# Fitting a nanobody to a mixed hydrophobic and charged surface

How do we cover exposed hydrocarbon on a protein when charged groups lie right beside it? Nonpolar side chains gain from being buried, while charges and backbone groups pay for losing water unless they find a new partner. That is the problem at our site, on a nucleotidyltransferase domain-containing protein from the Terrabacteria group.

Here is the target sequence, which may be one domain of that protein: MDLRQNVIESIRTLAKRNGVCKVILFGSRARGDNSARSDIDFAASGGNVAKFALDVDEETPALLSYDVVDLDRPVRQELIQDIRRDGVVLFEQQKA

And here is the starting nanobody: EVQLVESGGGLVQAGGSLRLSCVASGITYPIDYAAWYRQPPGNERDWVATIILDSIIYADSVKGRFTVSRDNAKNTLYLQMNSLEPEDTATYYCWDMENQIWGQGTLVTVSS

Here is the predicted structure of the unmutated complex.
Amino acid sequence: MDLRQNVIESIRTLAKRNGVCKVILFGSRARGDNSARSDIDFAASGGNVAKFALDVDEETPALLSYDVVDLDRPVRQELIQDIRRDGVVLFEQQKA
Amino acid sequence: EVQLVESGGGLVQAGGSLRLSCVASGITYPIDYAAWYRQPPGNERDWVATIILDSIIYADSVKGRFTVSRDNAKNTLYLQMNSLEPEDTATYYCWDMENQIWGQGTLVTVSS
């Protein structure tokens, strides 16, 4: 996994704020075979995933591209295969 | 070759309960990436619950009333629906994320 600790902590804070129950890092950042400019891919389920995605885009460095996939909507098979192969759970909570 | 078959729907009075089943055939792996959706008559398909590995996440509209469970030996996903209300009337579908396959649906009608 190639992701800075302060980014991880920001994701966790934003997930809690939006009631998100699970956040999974996947793709090249999870594998550690990324370039410095590679996109950062998250999959999320629970709560207000759309708002979480907006907050991630607004409150993280503008030089990197963040993609948040909403697992509470139908998703492509290739995406699920990538998550299953390489996914790293960054955040998990039982929503109150 | 892979198929999902929902069952357990029917007519029930408000306040009642039903348990739906979604049986997956043609697979040999656990159901770890799946969801329940529902489509009320004349409306769009609404998300009900997501199953991701050990996590089960519910839509706010059903939280506390609906419970998802699995029986991996039978390749079956269950939806236990309690305290049913007329607005729960819909065709209920299971969705397998890995194969991108919907079941045929099972109709639940909740009468007042």

Numbering runs sequentially along each chain and follows no antibody scheme. All the structures and binding effects we discuss are computed, and none has been checked by experiment.

The target offers nonpolar surface at L71, P74 and I80, and charges at K22, D72, R84 and E92. In the starting model, the nanobody's CDR2 meets the strand residues around K22, along with L71 and D72. CDR1 and CDR3 share the helical surface at I80 and R84, while framework residues cover the loop at D72 and P74. Each mutant is made from the best design so far, which we call the parent sequence, and is compared with it.

## L53→R

We begin in CDR2 with L53→R, which is predicted to strengthen binding. The leucine only grazes target K22, and the arginine finds no lasting partner, so the contacts do not explain the gain. This mutant becomes the parent sequence.

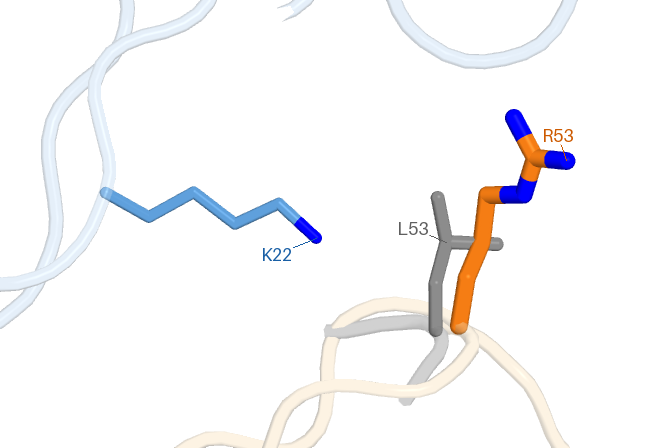
L53→R is shown near target K22, with the old side chain in gray, the new one in orange and the target in blue. Dashes in these pictures mark polar contacts in a single prediction; some don't hold up in repeat predictions, and the text doesn't count them.

## M97→W

In CDR3, M97→W ranks far worse. The parent's methionine rests against target I80, but with tryptophan the complex cannot be modelled reliably. Both side chains are nonpolar, so shape is a likely cause: a rigid double ring may not fit where a flexible chain does. We keep methionine.

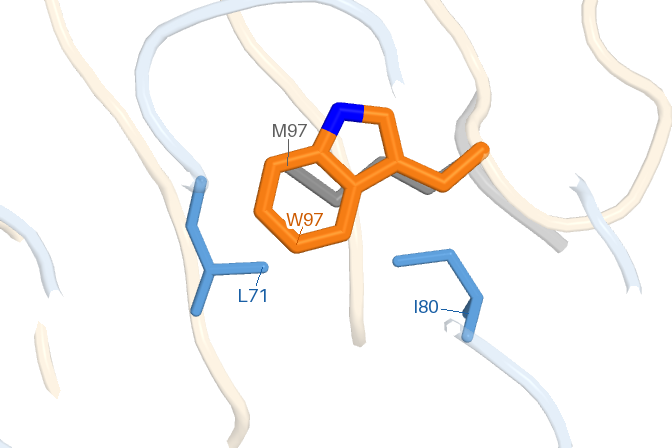
M97→W is shown with target L71 and I80.

## S55→Y

S55→Y, back in CDR2, is predicted to weaken binding greatly. Serine lies against target K22 and hydrogen bonds to K22 and E92, whereas the mutant has no dependable placement on the target. Tyrosine also has a hydroxyl, but holds it much farther from the backbone, probably overshooting those partners. Serine stays.

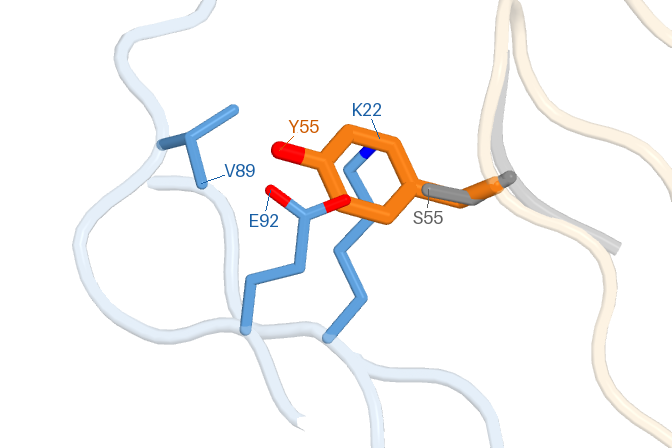
S55→Y is laid onto the parent's pose, beside target K22, V89 and E92.

## S55→E

At the same position, S55→E also ranks far worse. No trustworthy arrangement emerges to replace the serine's contacts. We might imagine glutamate pairing with target K22, but it is longer than serine, cannot donate a hydrogen bond when charged, and may repel target E92. The parent sequence is unchanged.

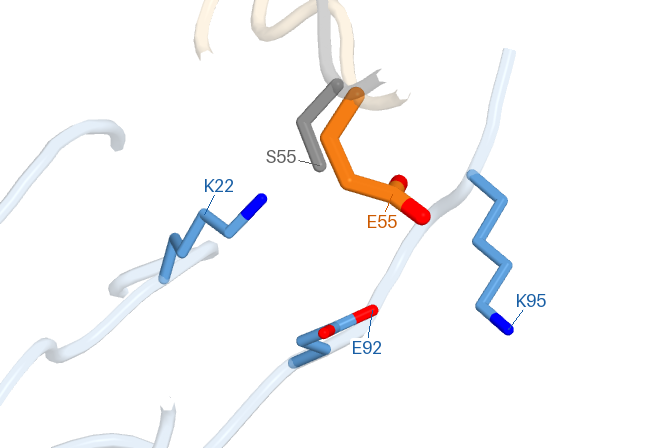
S55→E appears with target K22, E92 and K95.

## S55→T

The S55→T mutant is predicted to bind worse, though the drop is smaller. Threonine preserves the serine's contacts, including the hydrogen bonds to target K22 and E92. Next door, however, binder D54 loses a salt bridge to K22. Taken together, these substitutions suggest a cramped spot where even an added methyl group disturbs the neighbours, and we keep serine.

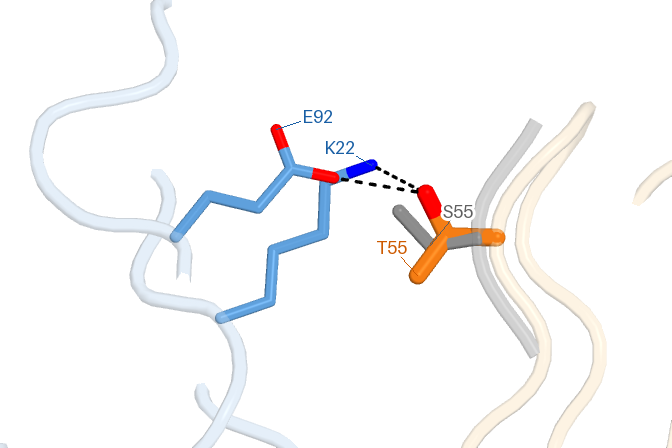
S55→T is drawn beside target K22 and E92.

## I57→L

Further along CDR2, I57→L ranks far worse. In the parent sequence, isoleucine touches target C21 and S45; with leucine, the nanobody's position becomes uncertain. These side chains are isomers, so hydrophobicity hardly changes. Perhaps moving the branch one carbon outward puts bulk where the target's strands leave no room. The mutation is dropped.

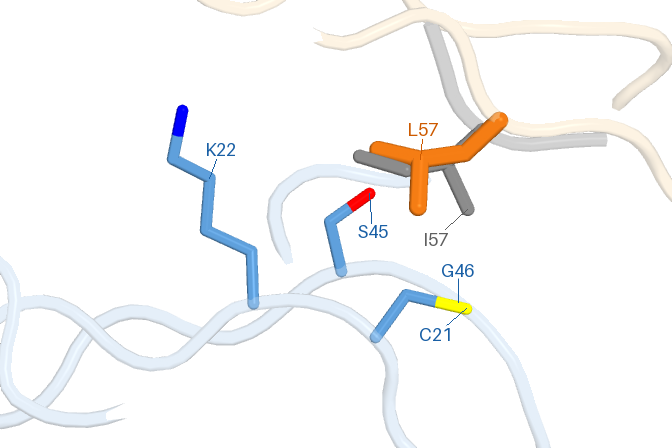
I57→L is shown among target C21, K22, S45 and G46.

## I57→E

I57→E is predicted to weaken binding sharply, and is also dropped. No reliable complex shows what replaces the contact with target C21 and S45. The target has lysines nearby, but glutamate may be a poor fit in shape, or costly to strip of water here.

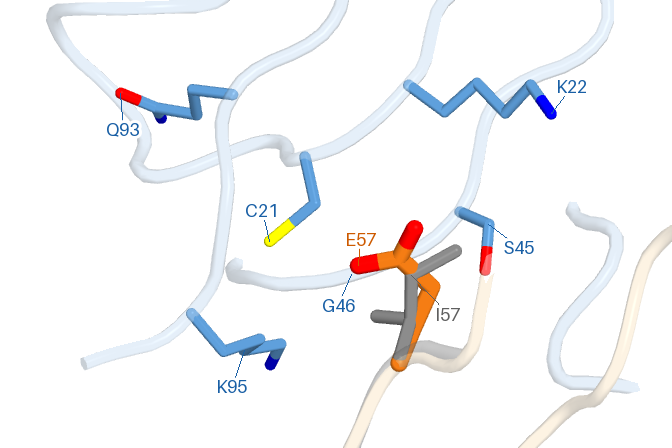
I57→E is shown with target residues including C21, K22, S45 and K95.

## I57→Y

With I57→Y, the nanobody again ranks far worse. The parent's fit against target C21 and S45 gives way to an unresolved binding mode. A large ring plausibly needs more space than this position offers, so isoleucine remains.

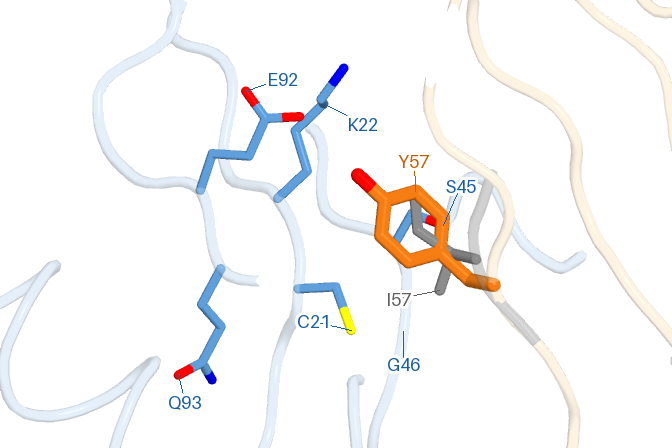
I57→Y appears with target residues including C21, K22, S45 and E92.

## I52→Y

Another CDR2 mutant, I52→Y, is predicted to bind far worse. Isoleucine nestles against target K22 and L71, a sensible match given that much of a lysine side chain is hydrocarbon. The tyrosine mutant yields no convincing complex. Crowding is a reasonable guess, though a single substitution cannot establish it. We keep I52.

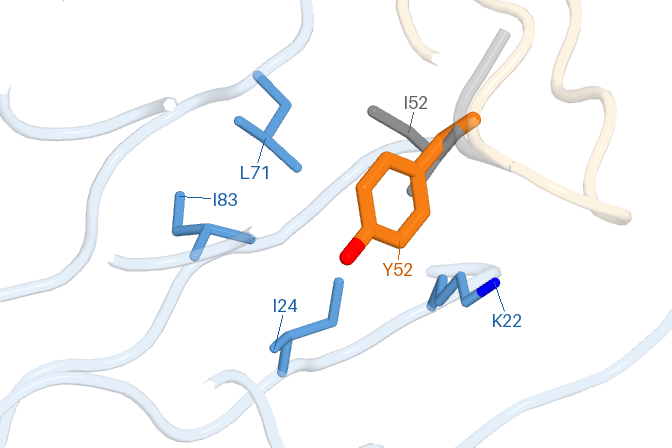
I52→Y is superimposed on the parent's pose, with target K22, I24, L71 and I83.

## T50→L

T50→L, at the start of CDR2, ranks far worse. Threonine hydrogen bonds to target D72, and the leucine mutant cannot be placed with any certainty. Leucine adds bulk and has no hydroxyl, so it may leave the aspartate covered but short of a partner. Threonine is retained.

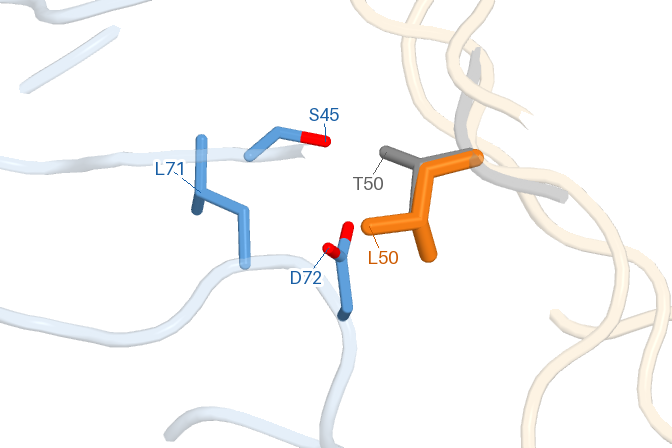
T50→L is laid onto the parent's pose, near target S45, L71 and D72.

## Y33→Q

Turning to CDR1, Y33→Q is predicted to weaken binding greatly. The tyrosine lies against target I80 and R84, and an aromatic ring suits both an aliphatic side chain and an arginine. Glutamine gives no well-defined complex, probably because it lacks that broad nonpolar face. The parent sequence stands.

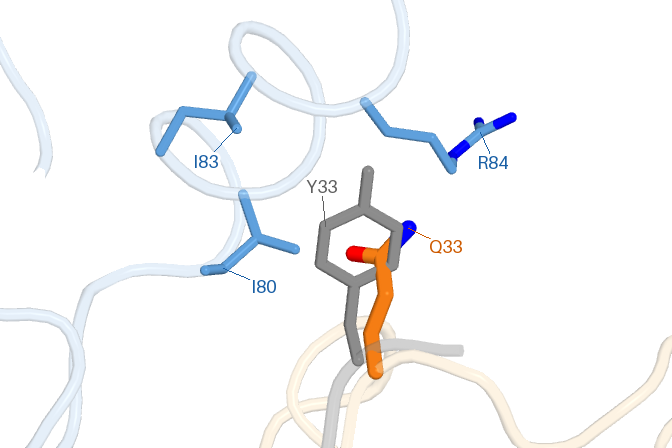
Y33→Q is overlaid on the parent's pose, with target I80, I83 and R84.

## Y33→D

Y33→D likewise ranks far worse, and we set it aside. Aspartate could in principle pair with target R84, but no dependable model supports such a pairing. The inference is that a short, charged side chain cannot replace the ring's coverage of I80 and R84.

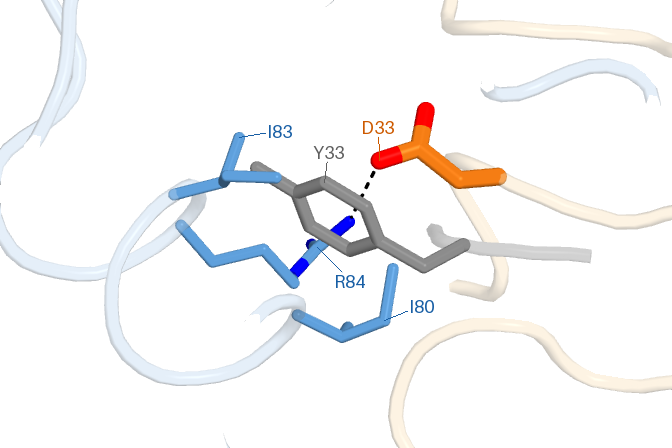
Y33→D is drawn with target I80, I83 and R84.

## M97→I

Returning to CDR3, the M97→I mutant is predicted to bind far worse. Where methionine has a defined contact with target I80, isoleucine leaves the whole placement in doubt. Since both a large ring and a compact branched chain fare badly, this spot may need methionine's slender, flexible reach. M97 stays.

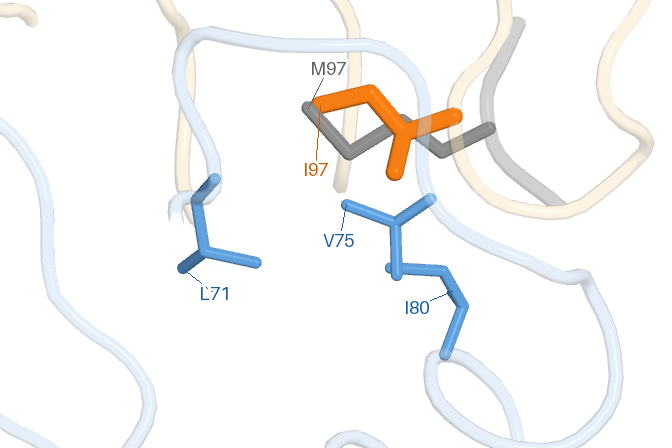
M97→I is shown beside target L71, V75 and I80.

## T50→Y

In CDR2, T50→Y ranks far worse. Tyrosine has a hydroxyl, yet no credible complex shows it taking over threonine's hydrogen bond to target D72. Alongside the leucine result, this suggests a need for a small side chain with its donor close to the backbone. We keep threonine.

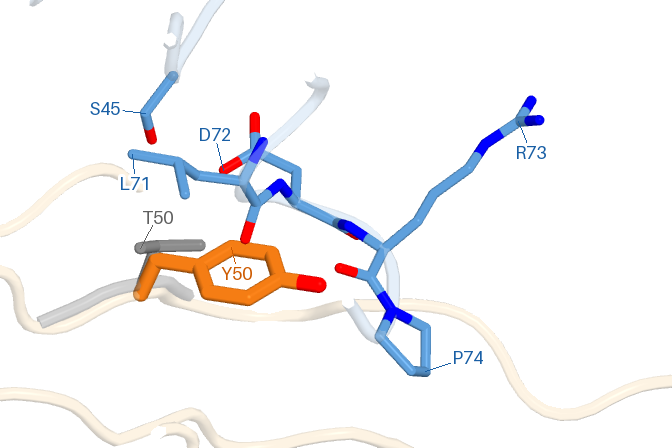
T50→Y is placed on the parent's pose, among target S45, L71, D72, R73 and P74.

## I57→A

I57→A leaves predicted binding about the same. Alanine still touches target C21 but no longer reaches S45, and elsewhere binder D32 gains contact with target R84. So isoleucine's full bulk seems dispensable, and the trouble with leucine, glutamate and tyrosine is more likely what they add than what they remove. With no clear gain, the parent sequence keeps I57.

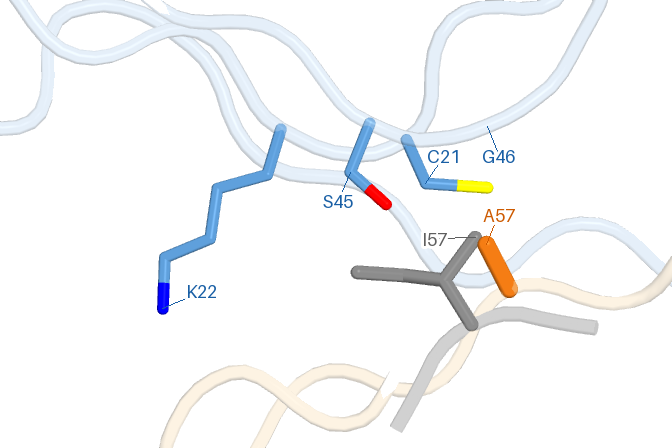
I57→A is shown with target C21, K22, S45 and G46.

## N99→R

N99→R, in CDR3, is predicted to strengthen binding greatly. Asparagine and arginine alike only brush target Q77, so the local contact does not account for it. The differences lie elsewhere: binder D32 comes against target R84, and binder I57 reaches target K22. Binder D54 loses its salt bridge to K22, but also escapes the like charge of target E92, while binder R53 comes near the like charge of R84.

These changes are a mixture of favorable and unfavorable. They may reflect a resettling of the interface, but we cannot credit any one of them. This mutant, carrying R53 and R99, becomes the parent sequence.

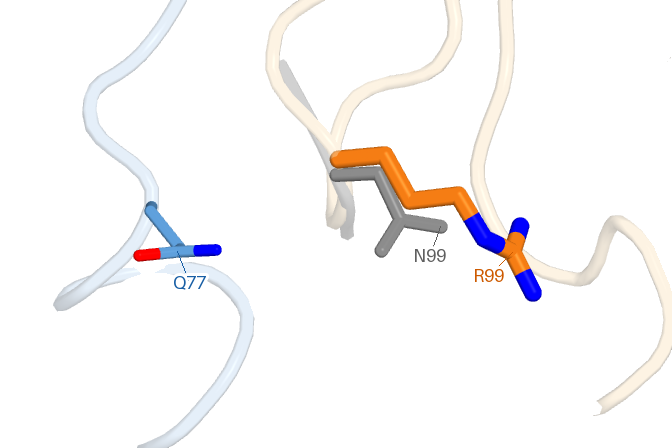
N99→R is drawn next to target Q77.

## Y33→L

Against this new parent sequence, the CDR1 mutation Y33→L ranks worse. Leucine keeps contact with target R84 but loses I80, and binder I57 loses its contact with target K22. Unlike glutamine and aspartate, which were tried in the earlier parent, leucine still gives a defined complex. Nonpolar character may therefore do part of the job, with the ring's breadth needed to span I80 and R84. Tyrosine stays.

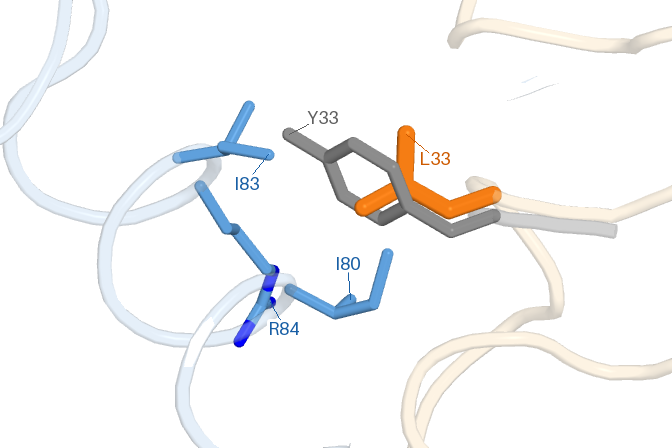
Y33→L appears with target I80, I83 and R84.

## L53→R/N99→R and what the target wants

The best design overall is L53→R/N99→R. It ranks far better than the starting nanobody, and its interface is predicted with confidence.

Its sequence is: EVQLVESGGGLVQAGGSLRLSCVASGITYPIDYAAWYRQPPGNERDWVATIIRDSIIYADSVKGRFTVSRDNAKNTLYLQMNSLEPEDTATYYCWDMERQIWGQGTLVTVSS

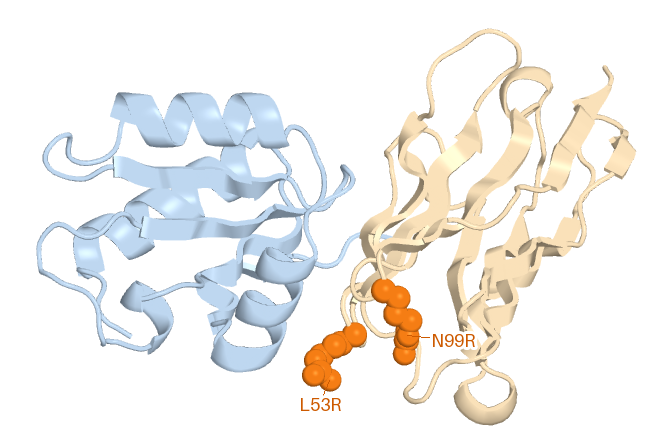
The whole final complex is shown with the target in pale blue, the nanobody in pale orange and the side chains from L53→R/N99→R as orange spheres.

So what do the predictions favor? Against the target's I80 and R84, they favor a broad aromatic ring at binder position 33 and a flexible, unbranched nonpolar chain at 97, with binder D32 and E98 forming salt bridges to R84. In CDR2, they favor small hydroxyl side chains: T50 for target D72, and S55 for target K22 and E92. Beside these sit an aliphatic I52 against target L71, and isoleucine or alanine at 57 against target C21.

Binder Y37, W47, W95 and W102 cover the target loop at D72 and P74, and Y37 and Q100 hydrogen bond to the target's backbone. These positions are never varied here, so their role rests on the modelled contacts alone.

The predictions argue against enlarging positions 50, 52 and 55, placing leucine, glutamate or tyrosine at 57, giving up the ring at 33, or putting a ring or branch at 97. They also discourage trading a well-fitted side chain for an acid simply because a positive charge is nearby. What they favor is preserving the closely fitted core and placing arginine at 53 and 99, positions at the edge that make little direct contact with the target.